The target was PurS, a subunit of phosphoribosylformylglycinamidine synthase from cyanobacteria, and the binder was a nanobody.

Target sequence: MPLFNARVQVSLRPSVLDPAGEATRAAAARLGVEGVKRLRIGKAIELDLEAPDRATAQARLKLLSDRLLANPVIEDWSLDLAEAG

Starting nanobody: QVQLVESGGGLVQAGGSLRLSCAASGSSSSPELMGWYRQAPGKQRDFLAVIFEDGGTIYADSVKGRFTISRDNAKNTAYLQMNSLKVEDTAVYYCAAVYEEDEISAYWGQGTQVTVSS

The two are predicted to dock like this:
Amino acid sequence: MPLFNARVQVSLRPSVLDPAGEATRAAAARLGVEGVKRLRIGKAIELDLEAPDRATAQARLKLLSDRLLANPVIEDWSLDLAEAG
Amino acid sequence: QVQLVESGGGLVQAGGSLRLSCAASGSSSSPELMGWYRQAPGKQRDFLAVIFEDGGTIYADSVKGRFTISRDNAKNTAYLQMNSLKVEDTAVYYCAAVYEEDEISAYWGQGTQVTVSS
Repeated sequence: MPLFNARVQVSLRPSVLDPAGEATRAAAARLGVEGVKRLRIGKAIELDLEAPDRATAQARLKLLSDRLLANPVIEDWSLDLAEAG
Repeated sequence: QVQLVESGGGLVQAGGSLRLSCAASGSSSSPELMGWYRQAPGKQRDFLAVIFEDGGTIYADSVKGRFTISRDNAKNTAYLQMNSLKVEDTAVYYCAAVYEEDEISAYWGQGTQVTVSS
């Protein structure tokens, strides 16, 4: 059965405040890092799955991402999927 | 109403094994997806593994090869077999379940503590 490598990126929607991102931007300015106008923090989740084909892998990852990996009220997610090998 | 009850946590020496159970009740349907997360003190919750109703599984890279997820659909129960445990596996382990017909994102248990001593 084919093995797939996946990376799911989860981030807050642009309209949602990111206090950790703002705190990090302010800290960077205090360290002398100039010109950072915007800083947002998200998660990268790397996983492997076995599935009979790419369509099945995508459907399983969509369900996982929509229901467990991201909070659909405040977060977006994106997927990079490749057959391993 | 859906309830998830985790069991099987406890104290174990490094190199040892534990098996966690999560029983889902309160719905006439079987959950399409069951899974496990953990949270160590001062850290964010980490995805570990999920299992679909048809037996398909997804593992986080960090636990692949050491942890095995399984389920018993007749009992709506998921299991996490944890082998070769390390001190860094110390955490509260949470079960999650997703029902396809339910618009709620997911249901979560209250967690079970796993402590791995050296």

The site comprised a helical stretch from target Arg60 to Leu69, the loop after it through Pro72, and neighboring strand residues, chiefly from Lys43 to Glu50. Numbering runs sequentially along each chain and follows no antibody scheme. All structures were computed, so every effect on binding is a prediction, not a measurement.

## Step 1: Leucine at 104

With leucine in place of Ile104 in the binder's CDR3, predicted association with the target seemed to hold. Neither version had a reliable placement on PurS, and the starting design remained the running best.

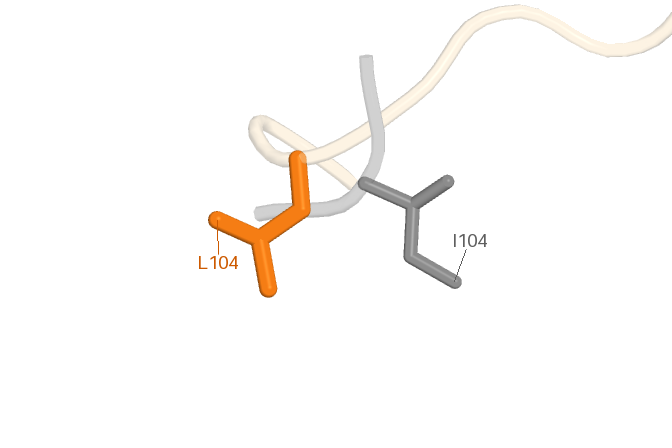
Leucine in place of Ile104, with no target residue near enough to draw; close-ups show old side chains in gray, new ones in orange and target residues in blue. Here and below, any dashes link polar atoms that lie close in one sampled model; the text follows the consensus of the predictions, so the two can differ.

## Step 2: Glutamate at 104

Glutamate in place of Ile104: essentially no change in predicted binding. The pose stayed uncertain whether this side chain was hydrophobic or charged, and isoleucine was retained.

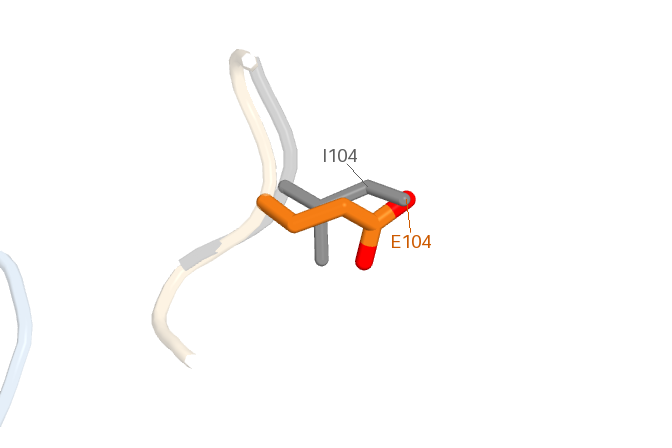
Glutamate in place of Ile104, with no target residue near enough to draw.

## Step 3: Tyrosine at 100

Introducing tyrosine in place of Glu100 in CDR3 left the computed affinity about the same. Trading an acid for an aromatic ring produced no dependable binding mode, and the replacement was dropped.

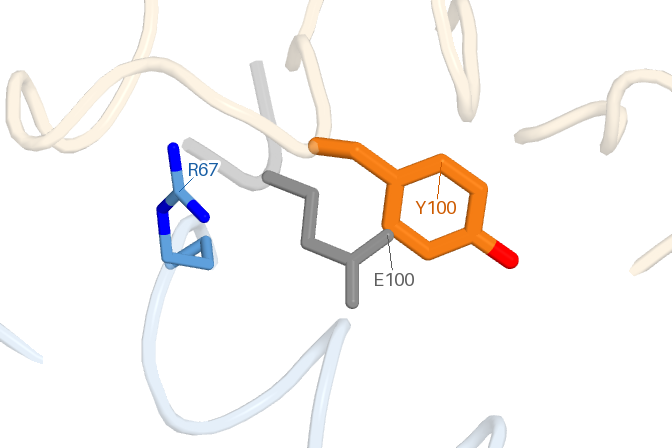
Tyrosine in place of Glu100, with target Arg67.

## Step 4: Tyrosine at 58

Against the running best, tyrosine in place of Ile58 in CDR2 was predicted to make a poorer binder. The position may have preferred isoleucine's compact, branched shape, though neither model was certain enough to show why. Ile58 stayed.

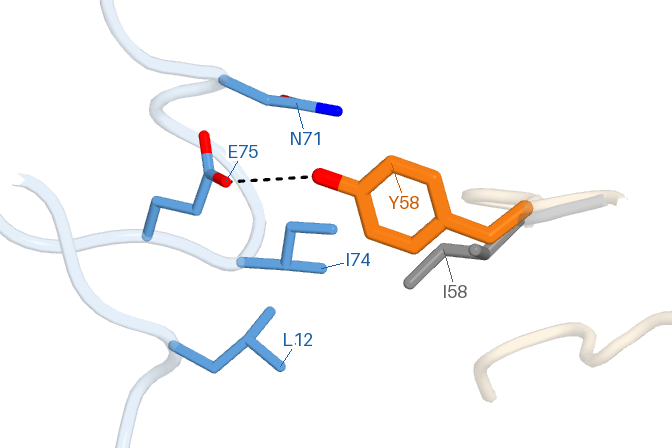
Tyrosine in place of Ile58, with the old binder overlaid on the new pose and target Leu12, Asn71, Ile74 and Glu75.

## Step 5: Arginine at 32, phenylalanine at 56

With arginine in place of Glu32 in CDR1 and phenylalanine in place of Gly56 in CDR2, modeled association seemed to deteriorate. One reversed a charge and the other added bulk, but there were no trustworthy contacts to apportion the loss. Both were discarded.

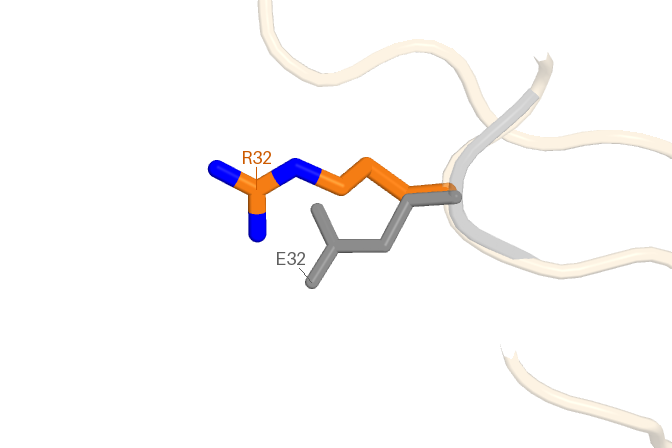
Arginine in place of Glu32, with the old binder overlaid on the new pose and no target residue near enough to draw.

## Step 6: Leucine at 58

Leucine in place of Ile58: a worse binder, by prediction. The pose remained unresolved. Since leucine has the same size but branches farther from the backbone, this loss and the one with tyrosine suggested that shape mattered here. Isoleucine was kept.

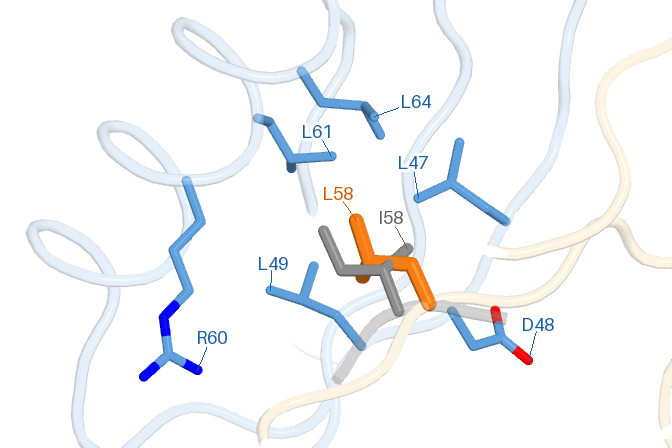
Leucine in place of Ile58, with target Leu47, Asp48, Leu49, Arg60, Leu61 and Leu64.

## Step 7: Aspartate at 52, asparagine at 59

Introducing aspartate in place of Phe52 and asparagine in place of Tyr59 decreased the predicted affinity. Exchanging these CDR2 rings for small polar groups may have removed useful packing surface, but no settled pose supported an explanation. Neither was kept.

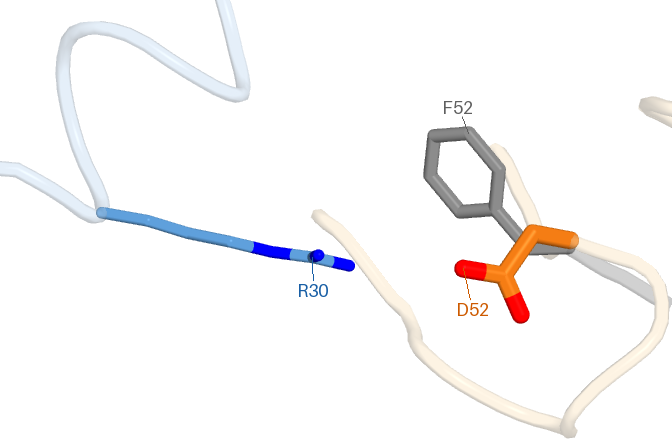
Aspartate in place of Phe52, with the old binder overlaid on the new pose and target Arg30.

## Step 8: Glycine at 105

Against the running best, glycine in place of Ser105 in CDR3 was predicted to leave binding much as it was. The nanobody lacked a clear placement with or without this small side chain, and serine stayed.

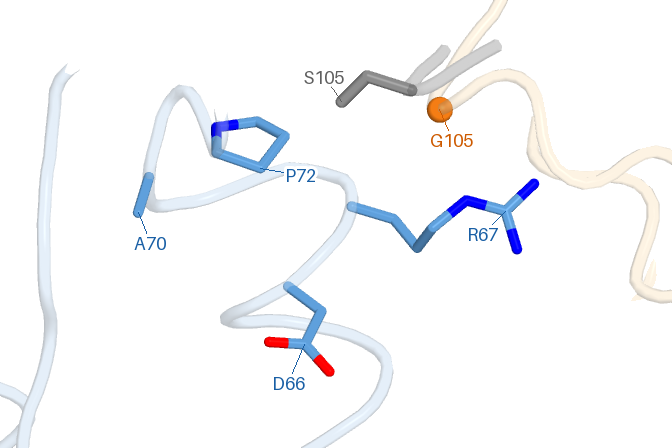
Glycine in place of Ser105, with target Asp66, Arg67, Ala70 and Pro72.

## Step 9: Proline at 50, glycine at 102

With proline in place of Val50 in CDR2 and glycine in place of Asp102 in CDR3, computed association seemed to weaken. Proline can disrupt a strand and glycine can loosen a loop, but the uncertain models established neither cause. The pair was set aside.

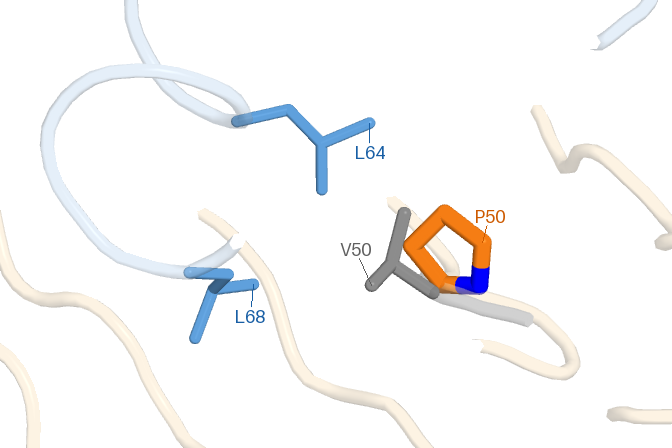
Proline in place of Val50, with target Leu64 and Leu68.

## Step 10: Isoleucine at 98

Isoleucine in place of Val98: no appreciable change in expected binding. The extra carbon in CDR3 did not settle the nanobody on the target, and valine was retained.

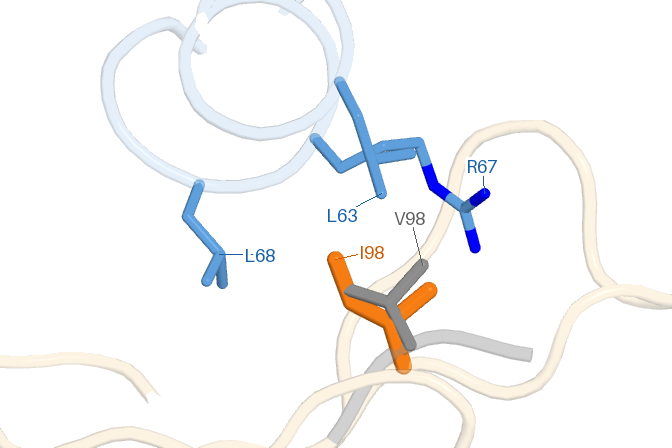
Isoleucine in place of Val98, with target Leu63, Arg67 and Leu68.

## Step 11: Glutamine at 56

Introducing glutamine in place of Gly56 lowered the modeled affinity. No contacts could be trusted, but both designs that replaced this glycine fared worse, perhaps because CDR2 needed its small size or backbone freedom. The starting design was still the running best.

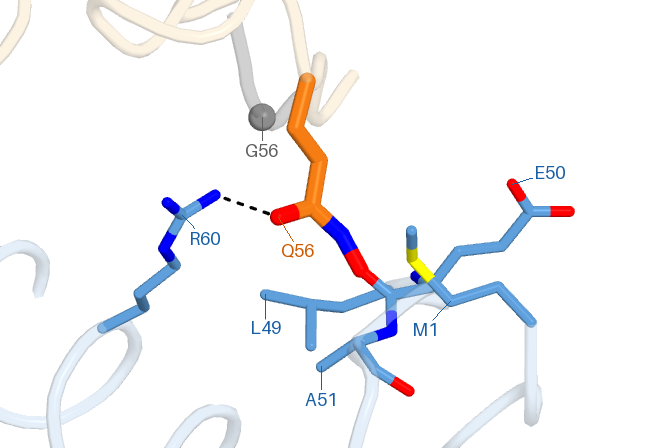
Glutamine in place of Gly56, with target Met1, Leu49, Glu50, Ala51 and Arg60.

## Step 12: Phenylalanine at 59

Against the running best, phenylalanine in place of Tyr59 in CDR2 was predicted to make a better binder. A credible pose emerged, with the backbone of binder Phe59 hydrogen-bonded to that of target Asp48, as in paired strands. Tyrosine could form the same bond, so the contact did not explain why removing its hydroxyl helped. This design became the running best.

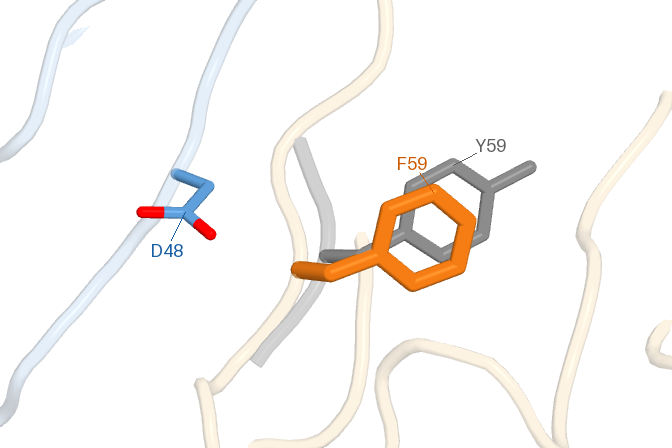
Phenylalanine in place of Tyr59, with target Asp48.

## Step 13: Leucine at 102, isoleucine at 105

With leucine in place of Asp102 and isoleucine in place of Ser105, predicted association seemed to improve greatly. Both CDR3 positions kept their backbone hydrogen bonds to target Arg67, and Ile105 now also rested against target Arg67 and Pro72. An arginine's hydrocarbon stem and a proline ring both suit a nonpolar neighbor, which plausibly contributed. Leu102 gained no contact, but its share could not be separated. Both were carried forward.

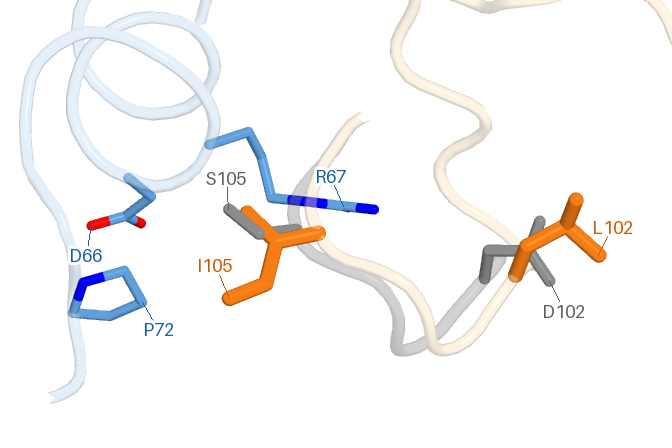
Leucine in place of Asp102 and isoleucine in place of Ser105, with target Asp66, Arg67 and Pro72.

## Step 14: Tyrosine at 50, glutamine at 100

Tyrosine in place of Val50 and glutamine in place of Glu100: a far worse binder in the prediction. Binder Val50 had touched target Leu64, and binder Glu100 had lain against target Leu63; afterward the pose was no longer reliable. A large ring may have crowded the helix where valine fitted, although neither replacement was tested alone. Both were rejected.

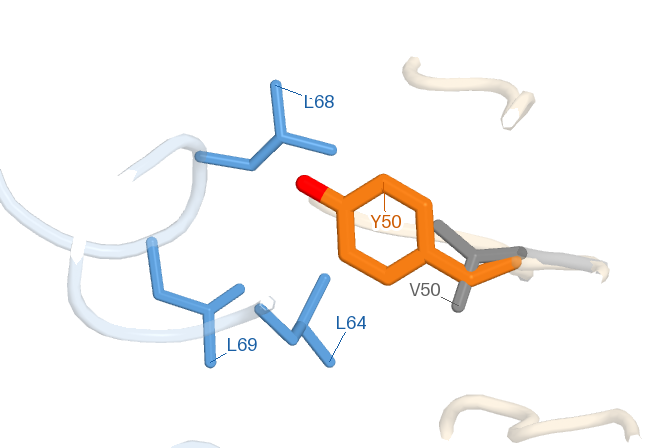
Tyrosine in place of Val50, overlaid on the earlier design's pose, with target Leu64, Leu68 and Leu69.

## Step 15: Arginine at 105

Introducing arginine in place of Ile105 left the expected affinity about level. It preserved the backbone bond to target Arg67 and the packing against Arg67 and Pro72, and added hydrogen bonds to the target backbone at Arg67 and Ala70. The cost of ordering and partly desolvating a long, charged side chain may have offset those bonds. The running best kept Ile105.

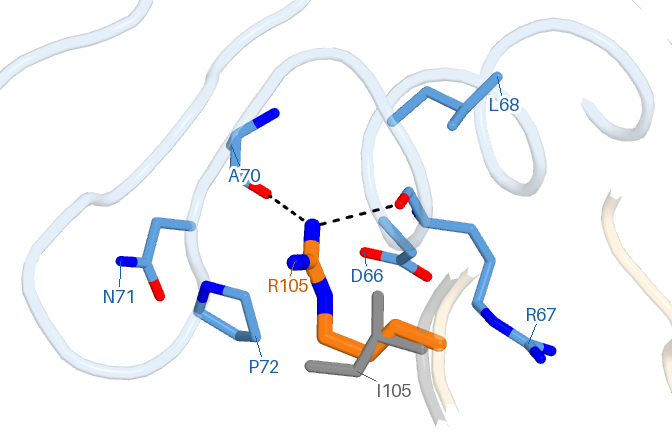
Arginine in place of Ile105, with target Asp66, Arg67, Leu68, Ala70, Asn71 and Pro72.

## Step 16: Aspartate at 99

Against the running best, aspartate in place of Tyr99 in CDR3 was predicted to make a much poorer binder. The backbone of Tyr99 had hydrogen-bonded to target Arg67, whereas aspartate held no consistent contact.

Elsewhere, binder Ile58 lost target Arg60 and binder Val98 lost target Leu68, while binder Leu33, Phe47 and Phe52 gained target Leu64, Ile45 and Leu63, respectively. This shift suggested that the ring had supported the loop shape that seated the nanobody. Tyr99 stayed.

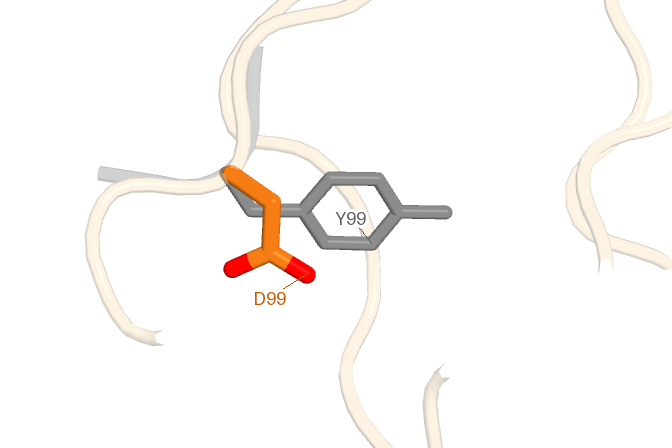
Aspartate in place of Tyr99, with no target residue near enough to draw.

## Step 17: Glycine at 105

With glycine in place of Ile105, modeled association seemed to deteriorate sharply. The backbone bond to target Arg67 survived, but packing against Arg67 and Pro72 vanished. Binder Ile58 also lost target Arg60 and Leu61, while binder Phe47 gained target Ile45.

Glycine had made little difference in step 8, probably because there was then no bulky side chain or settled interface to lose. Here the lost packing, perhaps with added flexibility, appeared costly, and Ile105 was retained.

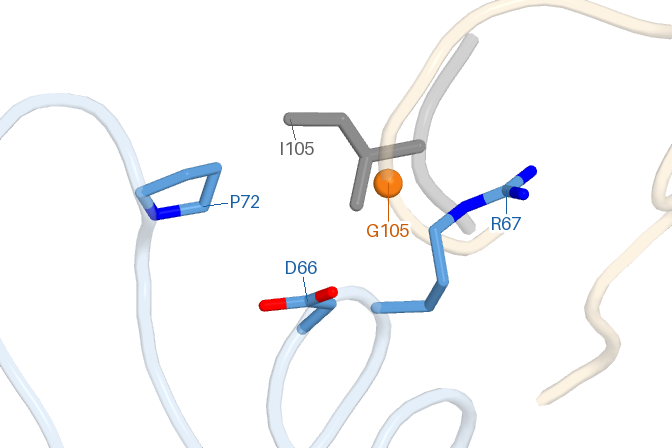
Glycine in place of Ile105, with target Asp66, Arg67 and Pro72.

## Step 18: Leucine at 58, serine at 59

Leucine in place of Ile58 and serine in place of Phe59: far weaker predicted binding. Binder Ile58 had nestled between strand and helix, among target Leu47, Leu49, Arg60, Leu61 and Leu64, while Phe59 paired with the backbone of target Asp48. The variant had no dependable placement. Leucine alone had been unfavorable in step 6, but losing the neighboring ring could also have contributed. Neither was kept.

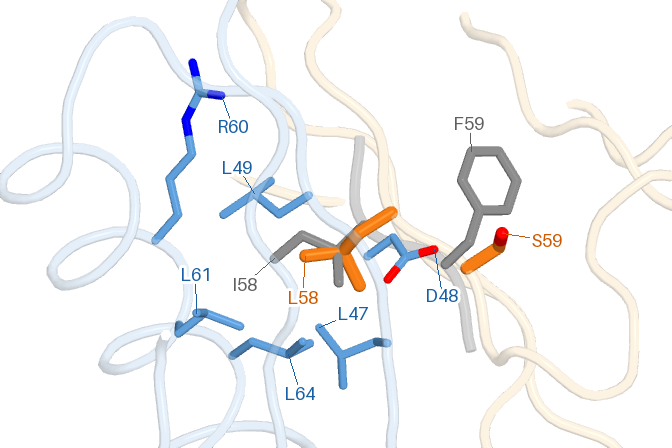
Leucine in place of Ile58 and serine in place of Phe59, with target Leu47, Asp48, Leu49, Arg60, Leu61 and Leu64.

## Step 19: Methionine at 33, arginine at 105

Introducing methionine in place of Leu33 in CDR1 and arginine in place of Ile105 increased the predicted affinity. Methionine kept leucine's contacts with target Leu63 and Leu68 and also reached Leu64, while binder Phe52 gained target Leu63. Arg105 preserved isoleucine's contacts and added hydrogen bonds to the target backbone at Asp66, Arg67 and Ala70.

Because arginine alone had been neutral in step 15, the gain probably depended on the longer, flexible methionine fitting the leucine patch, possibly in cooperation with arginine. Both were kept.

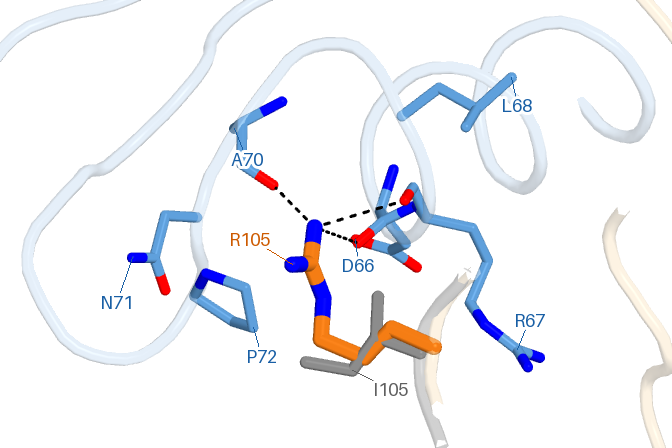
Arginine in place of Ile105, with target Asp66, Arg67, Leu68, Ala70, Asn71 and Pro72.

## The resulting design

The best design overall: QVQLVESGGGLVQAGGSLRLSCAASGSSSSPEMMGWYRQAPGKQRDFLAVIFEDGGTIFADSVKGRFTISRDNAKNTAYLQMNSLKVEDTAVYYCAAVYEELEIRAYWGQGTQVTVSS

It differed from the start by Met33, Phe59, Leu102 and Arg105, had a confidently modeled interface, and was predicted to bind far better.

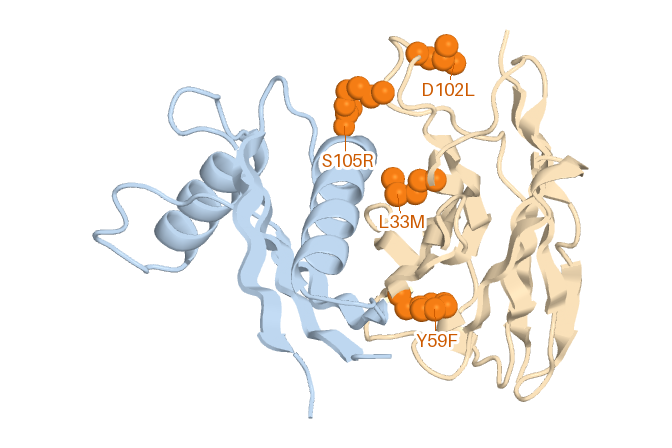
The final complex, with the target pale blue, the binder pale orange and side chains that differ from the start as orange spheres.

## What the target wanted

The predictions favored close-fitting hydrophobic cover for target Leu63, Leu64 and Leu68. Binder Met33 spanned this patch, supported by Val50, Phe52 and Val98 and by framework Tyr37, Phe47 and Trp108. Between the target's helix and strand, isoleucine was the best residue tried at binder position 58. Beside it, phenylalanine was preferred at 59, and the backbones of binder Phe59 and Asp61 paired with target Asp48 and Glu46. Binder Asp54 formed a salt bridge with target Arg60, though its value went untested.

Near the helix end, the models favored a CDR3 that offered its backbone to target Arg67, with tyrosine at 99 and a substantial side chain at 105, isoleucine or arginine, against target Arg67 and Pro72. They disfavored glycine at binder position 105 once the interface had formed, aspartate at 99, glutamine at 56, and leucine or tyrosine at 58. Proline or tyrosine at 50 and small polar residues at 52 or 59 also looked worth avoiding, although that evidence came only from paired replacements.